# Editing an antibody against a YopX domain protein

The target is a YopX domain-containing protein from *Acrobeloides nanus*, possibly just one domain of it.

Target sequence: MIQIQYRPGCTKDGKNFKEGEVYRVEHLIYKCENDFMFPQGCYTTDGNDIKIGQKVMDYDKNSIYECFGANLKIGYNEKYCGRFHPCEDFPEEEKKKFKPQHHYRVYSEAIINP

The binder is an antibody Fv, starting from these chains: VH: QVQLQQPGTDLVKPGASVKLSCKASGYTFTKRYMHWVKQRPGQGLEWIGNIRPRSAYRNQNEKFKNKATLTVDKSSSTAYMHLSSLTSEDSAVYYCAIFYGSLDYWGQGTTLTVSS VL: DIVMTQSQKFMSTSVGDRVSVTCKASQNIDDDLAWYQQKPGQSPKALIYSASTRFSGVPDRFTGSGSGTDFTLTISDVQSEDLTEYFCEQDWHVPVTFGGGTKLEIK

This is the structural model for those sequences.
């Protein structure tokens, strides 16, 4: 007689997670829900959380943080505004936009497996 | 007109500490990061870090985290760099600098000599 | 840290010549490169940012070029006041780093 028990949970990067457990890795945040690791957002180098679709301007560090993604893809970008183009000098209307000429560094990006 | 005033020279003994000043005028002090740069003959230029005067937040080169402490006094529009445990390696010219109005402004530099 | 290399420490030239100072980054920095001039006993003076854009008041004879890892400052019609030292600087990554410098000398 063989007894088989179903254990809800997720596996990612060779690690096991229980339902509802949060995994923070390489600036990305995942949560185990219904046996799948779903993207929840990003976190900065200082450990502050940012939501998917959110863009934050950090004047102390002169940097822009972005957590971007769709259902299949999540990524974190941290852009140093530079000495000659400080974040504070952006026009107010431009501060709501991501500008292509600002120097982006993609720190991490992942394709999300449902 | 934008001006960054630094003392011209300072002579100190090994093991001591020193506080270098950079007095700013001609702009709103709290609106610009104050940068600090070290220049030794043969070693070139090294970025020490900067400080945001509005918040006193310090962004420092890891190489200098145990050597240099950046501060500001907003009431006098003056930035300071405290150098500790001085050795001959700290003998250099130290500049403060800002970017303002699309121009790059530097102090004239303080020549620090650490001599036994 | 990003290492900025100026392979020639000294270069000989004459007034009226065309000379090129080179700078190489240890990794891609796109166009986040600045050029500085420094005369003896003076603080550095910024000439070029974003690899090719002159600061206001910088003469047209100073031209910056390059992207990625290889950058060039070209001085056409060299003047006597140009016979001094030049540094590159990257603004791609903290900490900001500088090249070792290139001194232009009279031939």
């Amino acid at each position: 007689m063989i007894q088989i028990q179903y254990r809800p949970g997720c596996t990612k990067d060779g690690k096991n997670f229980k339902e509802g457990e949060v995994y923070r890795v390489e600036h990305l945040i995942y949560k185990c829900e219904n046996d799948f690791m779903f993207p929840q957002g990003c976190y900065t180098t200082d450990g502050n959380d940012i939501k998917i679709g959110q863009k934050v301007m950090d004047y102390d560090k002169n940097s822009i943080y972005e957590c971007f993604g769709a259902n299949l893809k999540i990524g974190y970008n941290e852009k140093y505004c530079g000495r000659f183009h400080p974040c504070e000098d952006f026009p107010e209307e431009e501060k709501k936009k991501f500008k292509p000429q600002h120097h982006y560094r993609v720190y991490s990006e992942a394709i999300i497996n449902p | 007109q934008v001006q960054l005033q630094q003392p011209g020279t300072d002579l100190v003994k090994p093991g001591a500490s020193v506080k270098l000043s950079c007095k700013a005028s001609g702009y709103t002090f709290t609106k610009r990061y104050m940068h600090w740069v070290k220049q030794r003959p043969g070693q070139g230029l090294e970025w020490i870090g900067n400080i945001r005067p509005r918040s006193a937040y310090r962004n420092q080169n890891e190489k200098f985290k145990n050597k240099a402490t950046l501060t500001v006094d907003k009431s006098s529009s003056t930035a300071y760099m405290h150098l500790s445990s001085l050795t001959s390696e700290d003998s250099a010219v130290y500049y403060c600098a800002i970017f303002y109005g699309s121009l790059d402004y530097w102090g004239q530099g303080t020549t620090l000599t650490v001599s036994s | 840290d990003i290492v900025m290399t100026q392979s020639q420490k000294f270069m000989s030239t004459s007034v009226g010549d065309r000379v090129s100072v080179t700078c190489k980054a240890s990794q891609n920095i796109d166009d986040d490169l600045a050029w500085y001039q420094q005369k003896p006993g003076q603080s550095p003076k910024a000439l070029i940012y974003s690899a090719s854009t002159r600061f206001s008041g910088v003469p047209d004879r100073f031209t910056g070029s390059g992207s990625g890892t290889d950058f060039t400052l070209t001085i056409s019609d060299v003047q006597s006041e140009d016979l001094t030292e030049y540094f590159c600087e990257q603004d791609w990554h903290v900490p900001v780093t500088f090249g070792g410098g290139t001194k232009l000398e009279i031939k």

The site combines two main stretches of the target, Tyr59 to Asn62 and Lys79 to Asp89. It offers acids (Asp60, Glu88, Asp89), bases (Lys61, Lys79, Arg83) and rings (Tyr59, Tyr80, Phe84, His85).

All structures and binding effects here come from computer prediction, with no laboratory measurement. H: and L: mark the binder's heavy and light chains, each numbered sequentially, and unprefixed residues are the target's. Each mutant is compared with the parent sequence, the best design so far.

## 1. H:Tyr57Gln/L:Val94Met

H:Tyr57 lies against Asp60 and Lys61, and L:Val94 against Tyr80. Is this pair deleterious to predicted binding?

Yes, severely, and no reliable pose emerges. Losing a flat ring or introducing a long, flexible methionine could each spoil the fit.

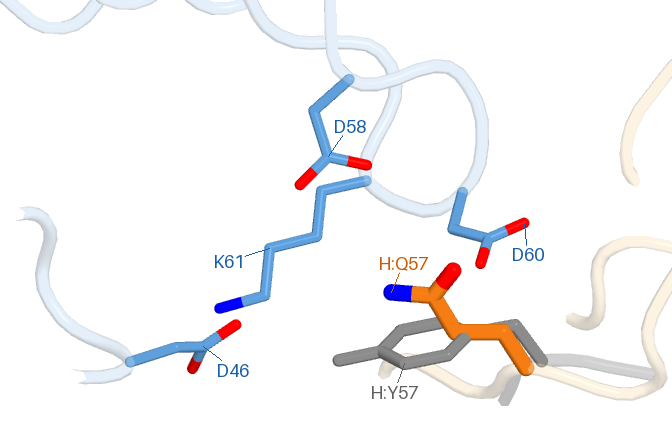
H:Tyr57Gln on the parent pose near Asp60 and Lys61, with old side chains gray, new ones orange and target residues blue. Each close-up shows one of several predicted models, with close polar atoms joined by dashes; the text counts only contacts that most of the models share.

## 2. H:Ser55Gly/H:Phe99Trp

H:Ser55 hydrogen-bonds to Asp60, while H:Phe99, in CDR-H3, rests on Phe84. Do these edits improve the binder?

It appears not; predicted binding worsens greatly, and the placement becomes uncertain. Glycine has no hydroxyl to offer, and tryptophan may crowd Phe84.

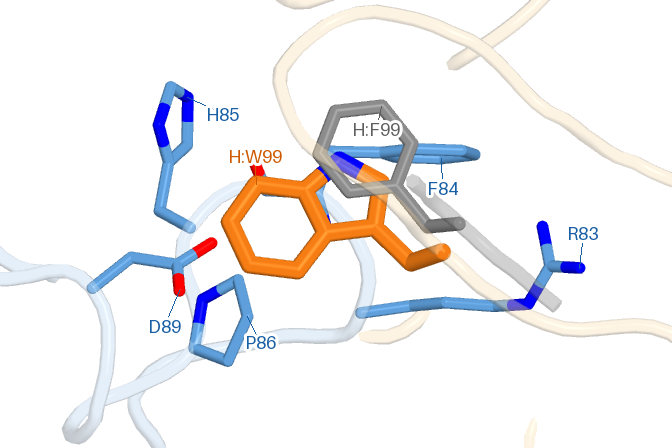
H:Phe99Trp on the parent pose near Arg83, Phe84 and His85.

## 3. H:Asn59Lys/L:Asp31Thr

H:Asn59 bonds to Asp60's backbone, and L:Asp31 grazes His103. Suppose we might order this mutant: should we expect better or worse binding?

Neither; the prediction is about the same, and the parent stays. Neither new residue holds a steady contact, though L:Asp91 gains one with Tyr80. Both old contacts seem dispensable.

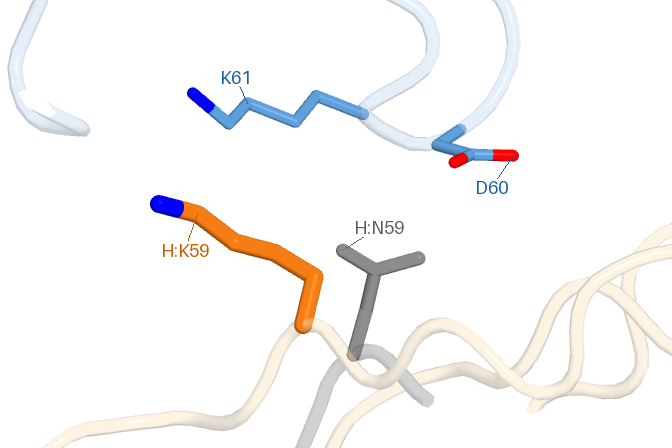
H:Asn59Lys beside Asp60 and Lys61.

## 4. H:Arg32Tyr/H:Phe99Val

H:Arg32 forms a salt bridge with Asp89, and H:Phe99 touches Phe84. Is this mutant predicted to bind more tightly?

No, less tightly, with no dependable pose. Tyrosine cannot replace arginine's charge, a plausible cost, though this pair alone cannot separate the edits.

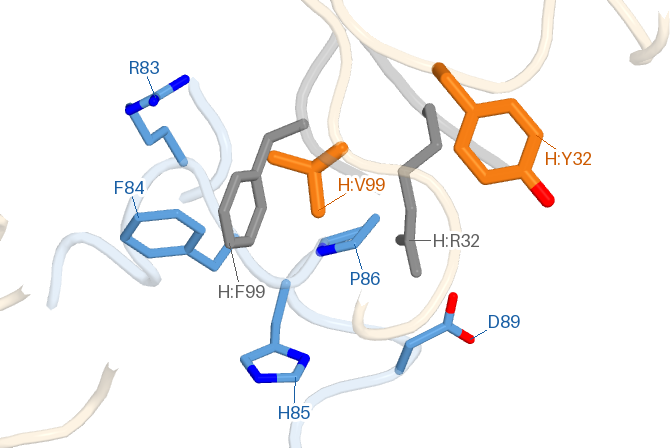
H:Phe99Val and H:Arg32Tyr near Phe84 and Asp89.

## 5. L:Tyr49Ser/L:Glu89Tyr

The framework residue L:Tyr49 covers Phe84 and His85, while L:Glu89 just reaches Phe84. Would you estimate that these edits improve, impair or maintain binding?

They likely impair it badly, and the complex is left unresolved. Removing one ring and adding another may distort the space that receives Phe84.

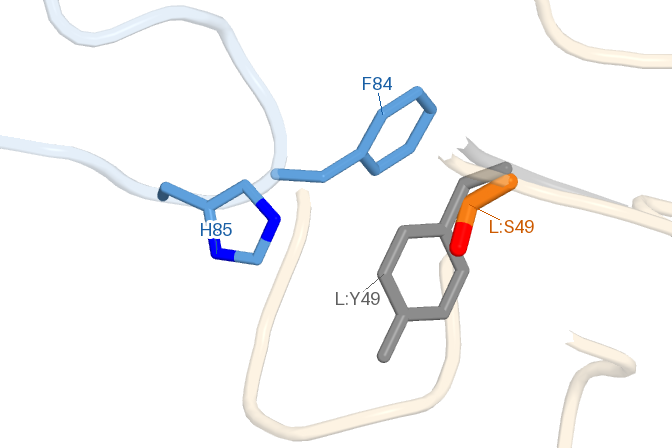
L:Tyr49Ser on the parent pose near Phe84 and His85.

## 6. H:Phe99Val/L:Val94Pro

H:Phe99 meets Phe84, and L:Val94, in CDR-L3, meets Tyr80. If our budget covers only predicted improvements, does this mutant qualify?

It qualifies; computed binding goes up, making it the parent sequence. H:Val99 touches both Arg83 and Phe84, L:Pro94 keeps the Tyr80 contact, and L:Asp91 reaches Phe84. Valine may leave the target loop more room, while proline may stiffen CDR-L3. Valine's presence here also casts suspicion on H:Arg32Tyr in mutant 4.

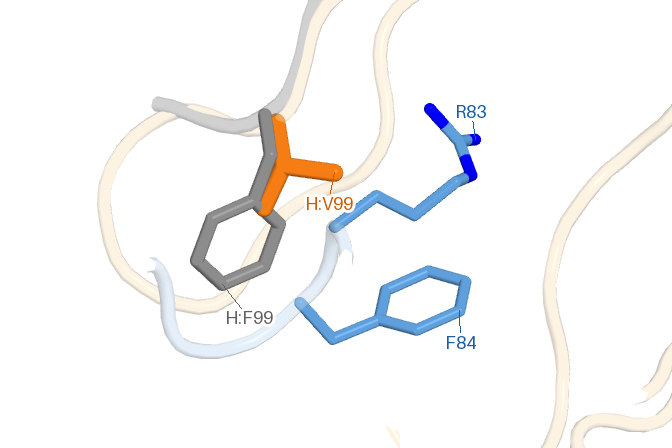
H:Phe99Val near Arg83 and Phe84, with the old binder laid onto the new pose.

## 7. H:Arg52Trp/L:Phe55Ile

H:Arg52 leans on Tyr59 and forms salt bridges with Asp60 and Glu88. L:Phe55 touches Phe84. Does the model find these edits deleterious?

Yes, strongly, and it settles on no clear pose. A bulky, neutral tryptophan probably cannot serve two acids, although isoleucine may contribute to the loss.

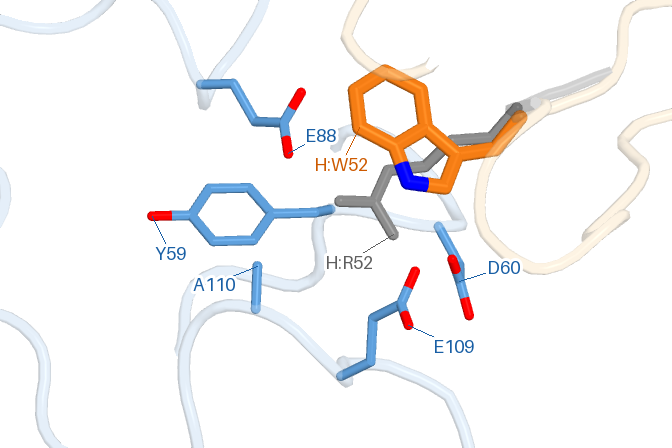
H:Arg52Trp on the parent pose near Tyr59, Asp60 and Glu88.

## 8. H:Asn59Asp/L:Glu89Ile

H:Asn59 bonds to Asp60's backbone, while L:Glu89 now pairs with Arg83 and touches Phe84. Is the binder improved by changing both?

Apparently not; predicted binding falls steeply, without a trustworthy pose. The new aspartate may repel Asp60, and isoleucine may suit Arg83's charged surroundings poorly.

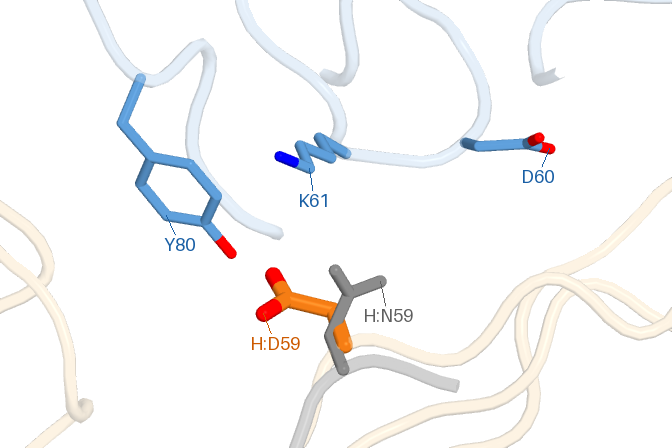
H:Asn59Asp on the parent pose near Asp60 and Lys61.

## 9. H:Arg52Asp/H:Tyr57Phe

In CDR-H2, H:Arg52 bridges Asp60 and Glu88, and H:Tyr57 lies along Asp60 and Lys61. Before ordering this mutant, would you predict better or worse binding?

Much worse is the prediction, and no convincing complex forms. Placing a negative charge between two acids seems a likelier cause than removing a hydroxyl.

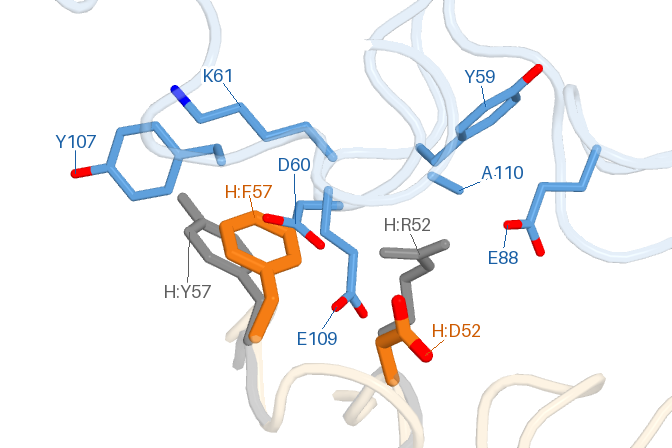
H:Tyr57Phe and H:Arg52Asp on the parent pose near Asp60, Lys61 and Glu88.

## 10. H:Ser102Arg/L:Val96Leu

Neither H:Ser102 in CDR-H3 nor L:Val96 in CDR-L3 steadily touches the target. Does this mutant bind more tightly in the model?

Yes, more tightly, and it becomes the parent sequence. H:Arg102 hydrogen-bonds to His85 and L:Leu96 presses against Arg83, although L:Glu89 loses its salt bridge. Both longer side chains appear to span gaps, so either could deserve credit.

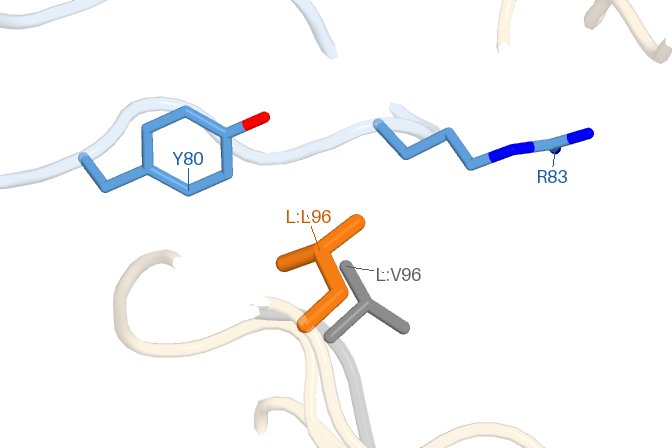
L:Val96Leu beside Tyr80 and Arg83.

## 11. H:Asp104Ala/L:Pro94Ser

H:Asp104 pairs with Arg83, and L:Pro94 sits against Tyr80. What is your estimate: improved, impaired or maintained binding?

Likely impaired, by a wide margin, with no firm pose. Alanine removes a charge and may alter the base of CDR-H3, while serine offers Tyr80 less nonpolar surface.

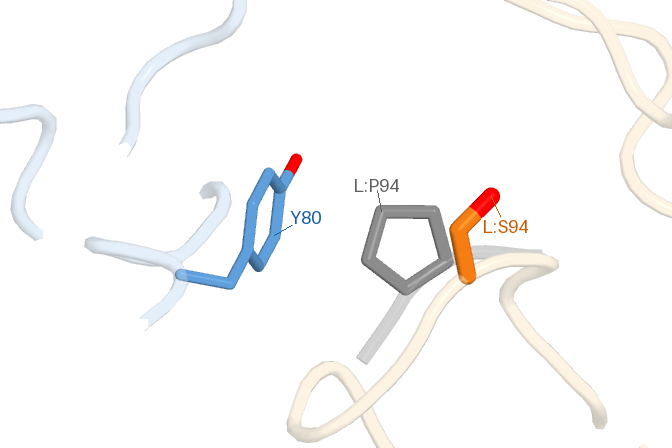
L:Pro94Ser on the parent pose near Tyr80.

## 12. H:Ser55Gln/H:Asp104Glu

H:Ser55 hydrogen-bonds to Asp60, and H:Asp104 forms a salt bridge with Arg83. Does this mutant earn a place in a budget reserved for predicted gains?

It does not; computed binding drops sharply, and the pose is doubtful. Both edits preserve polarity but add length, suggesting that at least one position has little room.

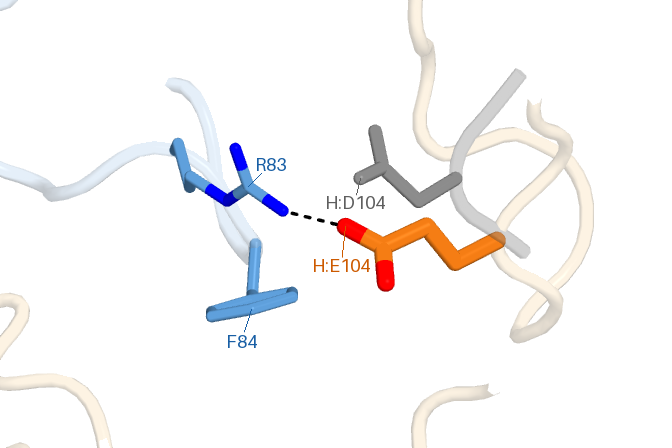
H:Asp104Glu near Arg83 and Phe84.

## 13. H:Tyr33Glu/H:Ser55Leu

H:Tyr33, in CDR-H1, bonds to Tyr59's backbone and touches Asn62 and Pro86. H:Ser55 bonds to Asp60. Are these edits expected to be deleterious?

Yes, predicted binding weakens, and the pose shifts. H:Glu33 bonds to Asn62 and Tyr80, H:Leu55 touches Asp60 and His103, and L:Tyr36 reaches Phe84. H:Arg54 now pairs with Asp60, but H:Arg52 loses that bridge and its Tyr59 contact, and H:Asn59 loses its bond. The new arrangement apparently fails to repay those losses.

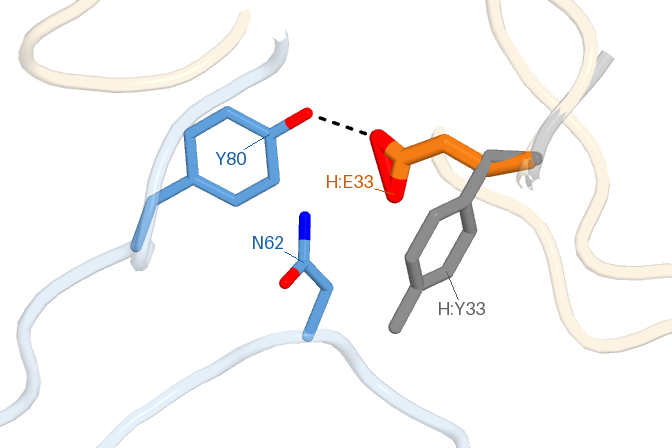
H:Tyr33Glu near Asn62 and Tyr80, with the old binder laid onto the new pose.

## 14. H:Arg52Tyr/H:Asp104Ala

H:Arg52 pairs with Asp60 and Glu88, and H:Asp104 with Arg83. Does replacing both improve the binder?

It appears not; modelled binding is far poorer, and the pose is undetermined. Neither replacement can form a salt bridge. Since both positions also changed in earlier poor mutants, the blame cannot be divided.

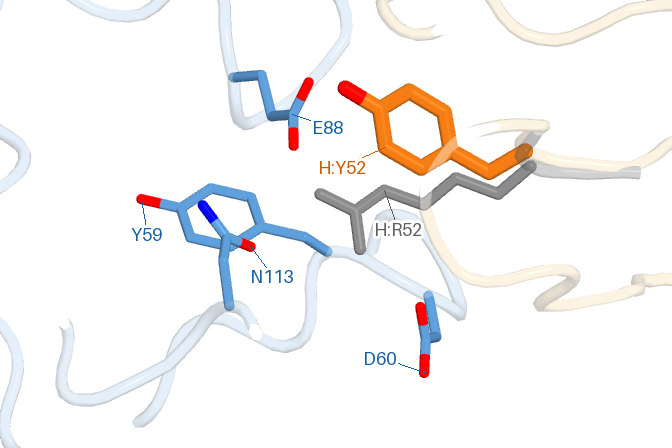
H:Arg52Tyr on the parent pose near Tyr59, Asp60 and Glu88.

## 15. H:Tyr57Phe/H:Asn59Tyr

H:Tyr57 lies against Asp60 and Lys61, and H:Asn59 bonds to Asp60's backbone. If we ordered this mutant, should we expect better or worse binding?

Neither; it is predicted to be about equal, so the parent stays. H:Phe57 keeps both contacts, and H:Tyr59 trades the hydrogen bond for packing against Lys61. The ring at H:57 seems sufficient, which points toward H:Arg52Asp as the trouble in mutant 9.

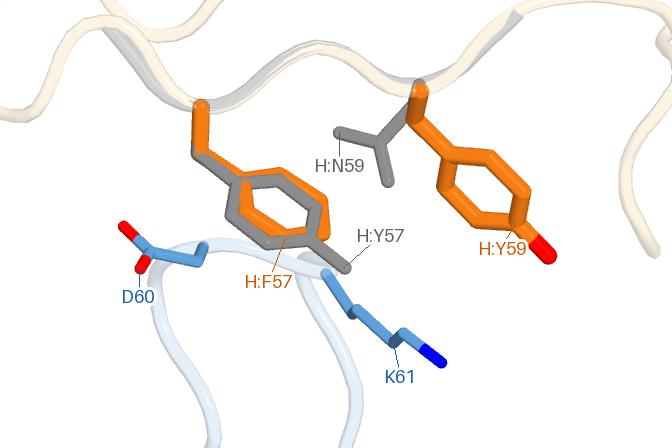
H:Tyr57Phe and H:Asn59Tyr near Asp60 and Lys61, with the old binder laid onto the new pose.

## 16. H:Tyr33His/L:Phe55Ala

H:Tyr33 bonds to Tyr59's backbone and touches Asn62 and Pro86, while L:Phe55, in CDR-L2, contacts Phe84. Is tighter binding predicted?

Yes, and this mutant becomes the parent sequence. H:His33 bonds to the backbones of both Tyr59 and Asp60. L:Ala55 makes no steady contact, but L:Ala46 reaches Phe84 and H:Arg102 settles against His85. Meanwhile H:Asp104 loses its salt bridge, and L:Ala34 and L:Asp91 leave Phe84. Histidine's extra bond or a repositioned Phe84 could explain the gain.

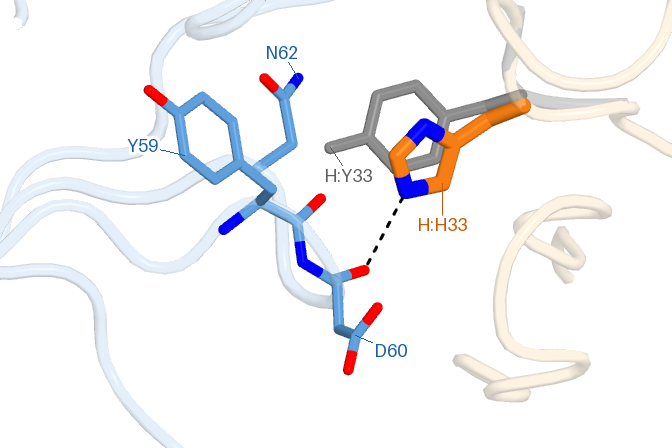
H:Tyr33His near Tyr59, Asp60 and Asn62, with the old binder laid onto the new pose.

## 17. H:Arg32Lys/H:Ser55Asp

H:Arg32 pairs with Asp89, and H:Ser55 bonds to Asp60. Would you estimate that binding improves, suffers or holds?

It likely suffers greatly. H:Lys32 preserves the salt bridge, but H:Asp55 puts a negative charge beside Asp60. That repulsion probably outweighs new hydrogen bonds from H:Arg52 to Tyr59's backbone and from H:Tyr57 to Lys61.

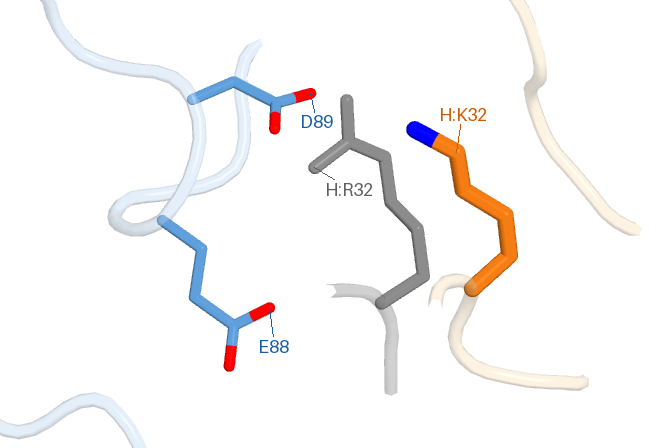
H:Arg32Lys near Glu88 and Asp89.

## The final design and what the target wants

Mutant 16 is the overall best, carrying H:Tyr33His/H:Phe99Val/H:Ser102Arg and L:Phe55Ala/L:Val94Pro/L:Val96Leu. It is predicted to bind far better than the starting design, with moderate confidence in the interface.

Final sequences: VH: QVQLQQPGTDLVKPGASVKLSCKASGYTFTKRHMHWVKQRPGQGLEWIGNIRPRSAYRNQNEKFKNKATLTVDKSSSTAYMHLSSLTSEDSAVYYCAIVYGRLDYWGQGTTLTVSS VL: DIVMTQSQKFMSTSVGDRVSVTCKASQNIDDDLAWYQQKPGQSPKALIYSASTRASGVPDRFTGSGSGTDFTLTISDVQSEDLTEYFCEQDWHPPLTFGGGTKLEIK

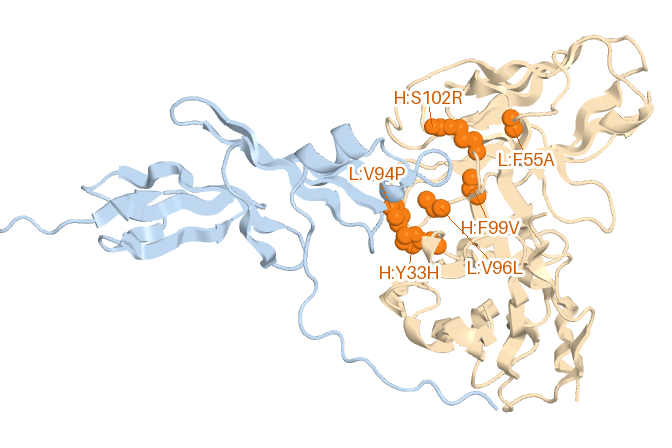
The whole final complex, with the target pale blue, the binder pale orange and side chains that differ from the start as orange spheres.

Because every edit came in a pair, preferences at single positions remain inferences. Along the acidic patch, the predictions favor arginine at H:52 for Asp60 and Glu88, and a positive charge at H:32 for Asp89. They also favor a small hydrogen-bond donor at H:55, an aromatic ring at H:57 and histidine at H:33 for the target's backbone. H:59 tolerates lysine or tyrosine.

Around Tyr80 to His85, they favor modest nonpolar side chains: valine at H:99, proline at L:94 and leucine at L:96. Arginine at H:102 reaches His85, and alanine suffices at L:55. L:Tyr49 and H:Asp104 seem worth keeping beside Phe84, although the latter's salt bridge to Arg83 is dispensable.

The predictions argue against new acids near Asp60, replacing H:Arg52, and adding bulky rings around Phe84.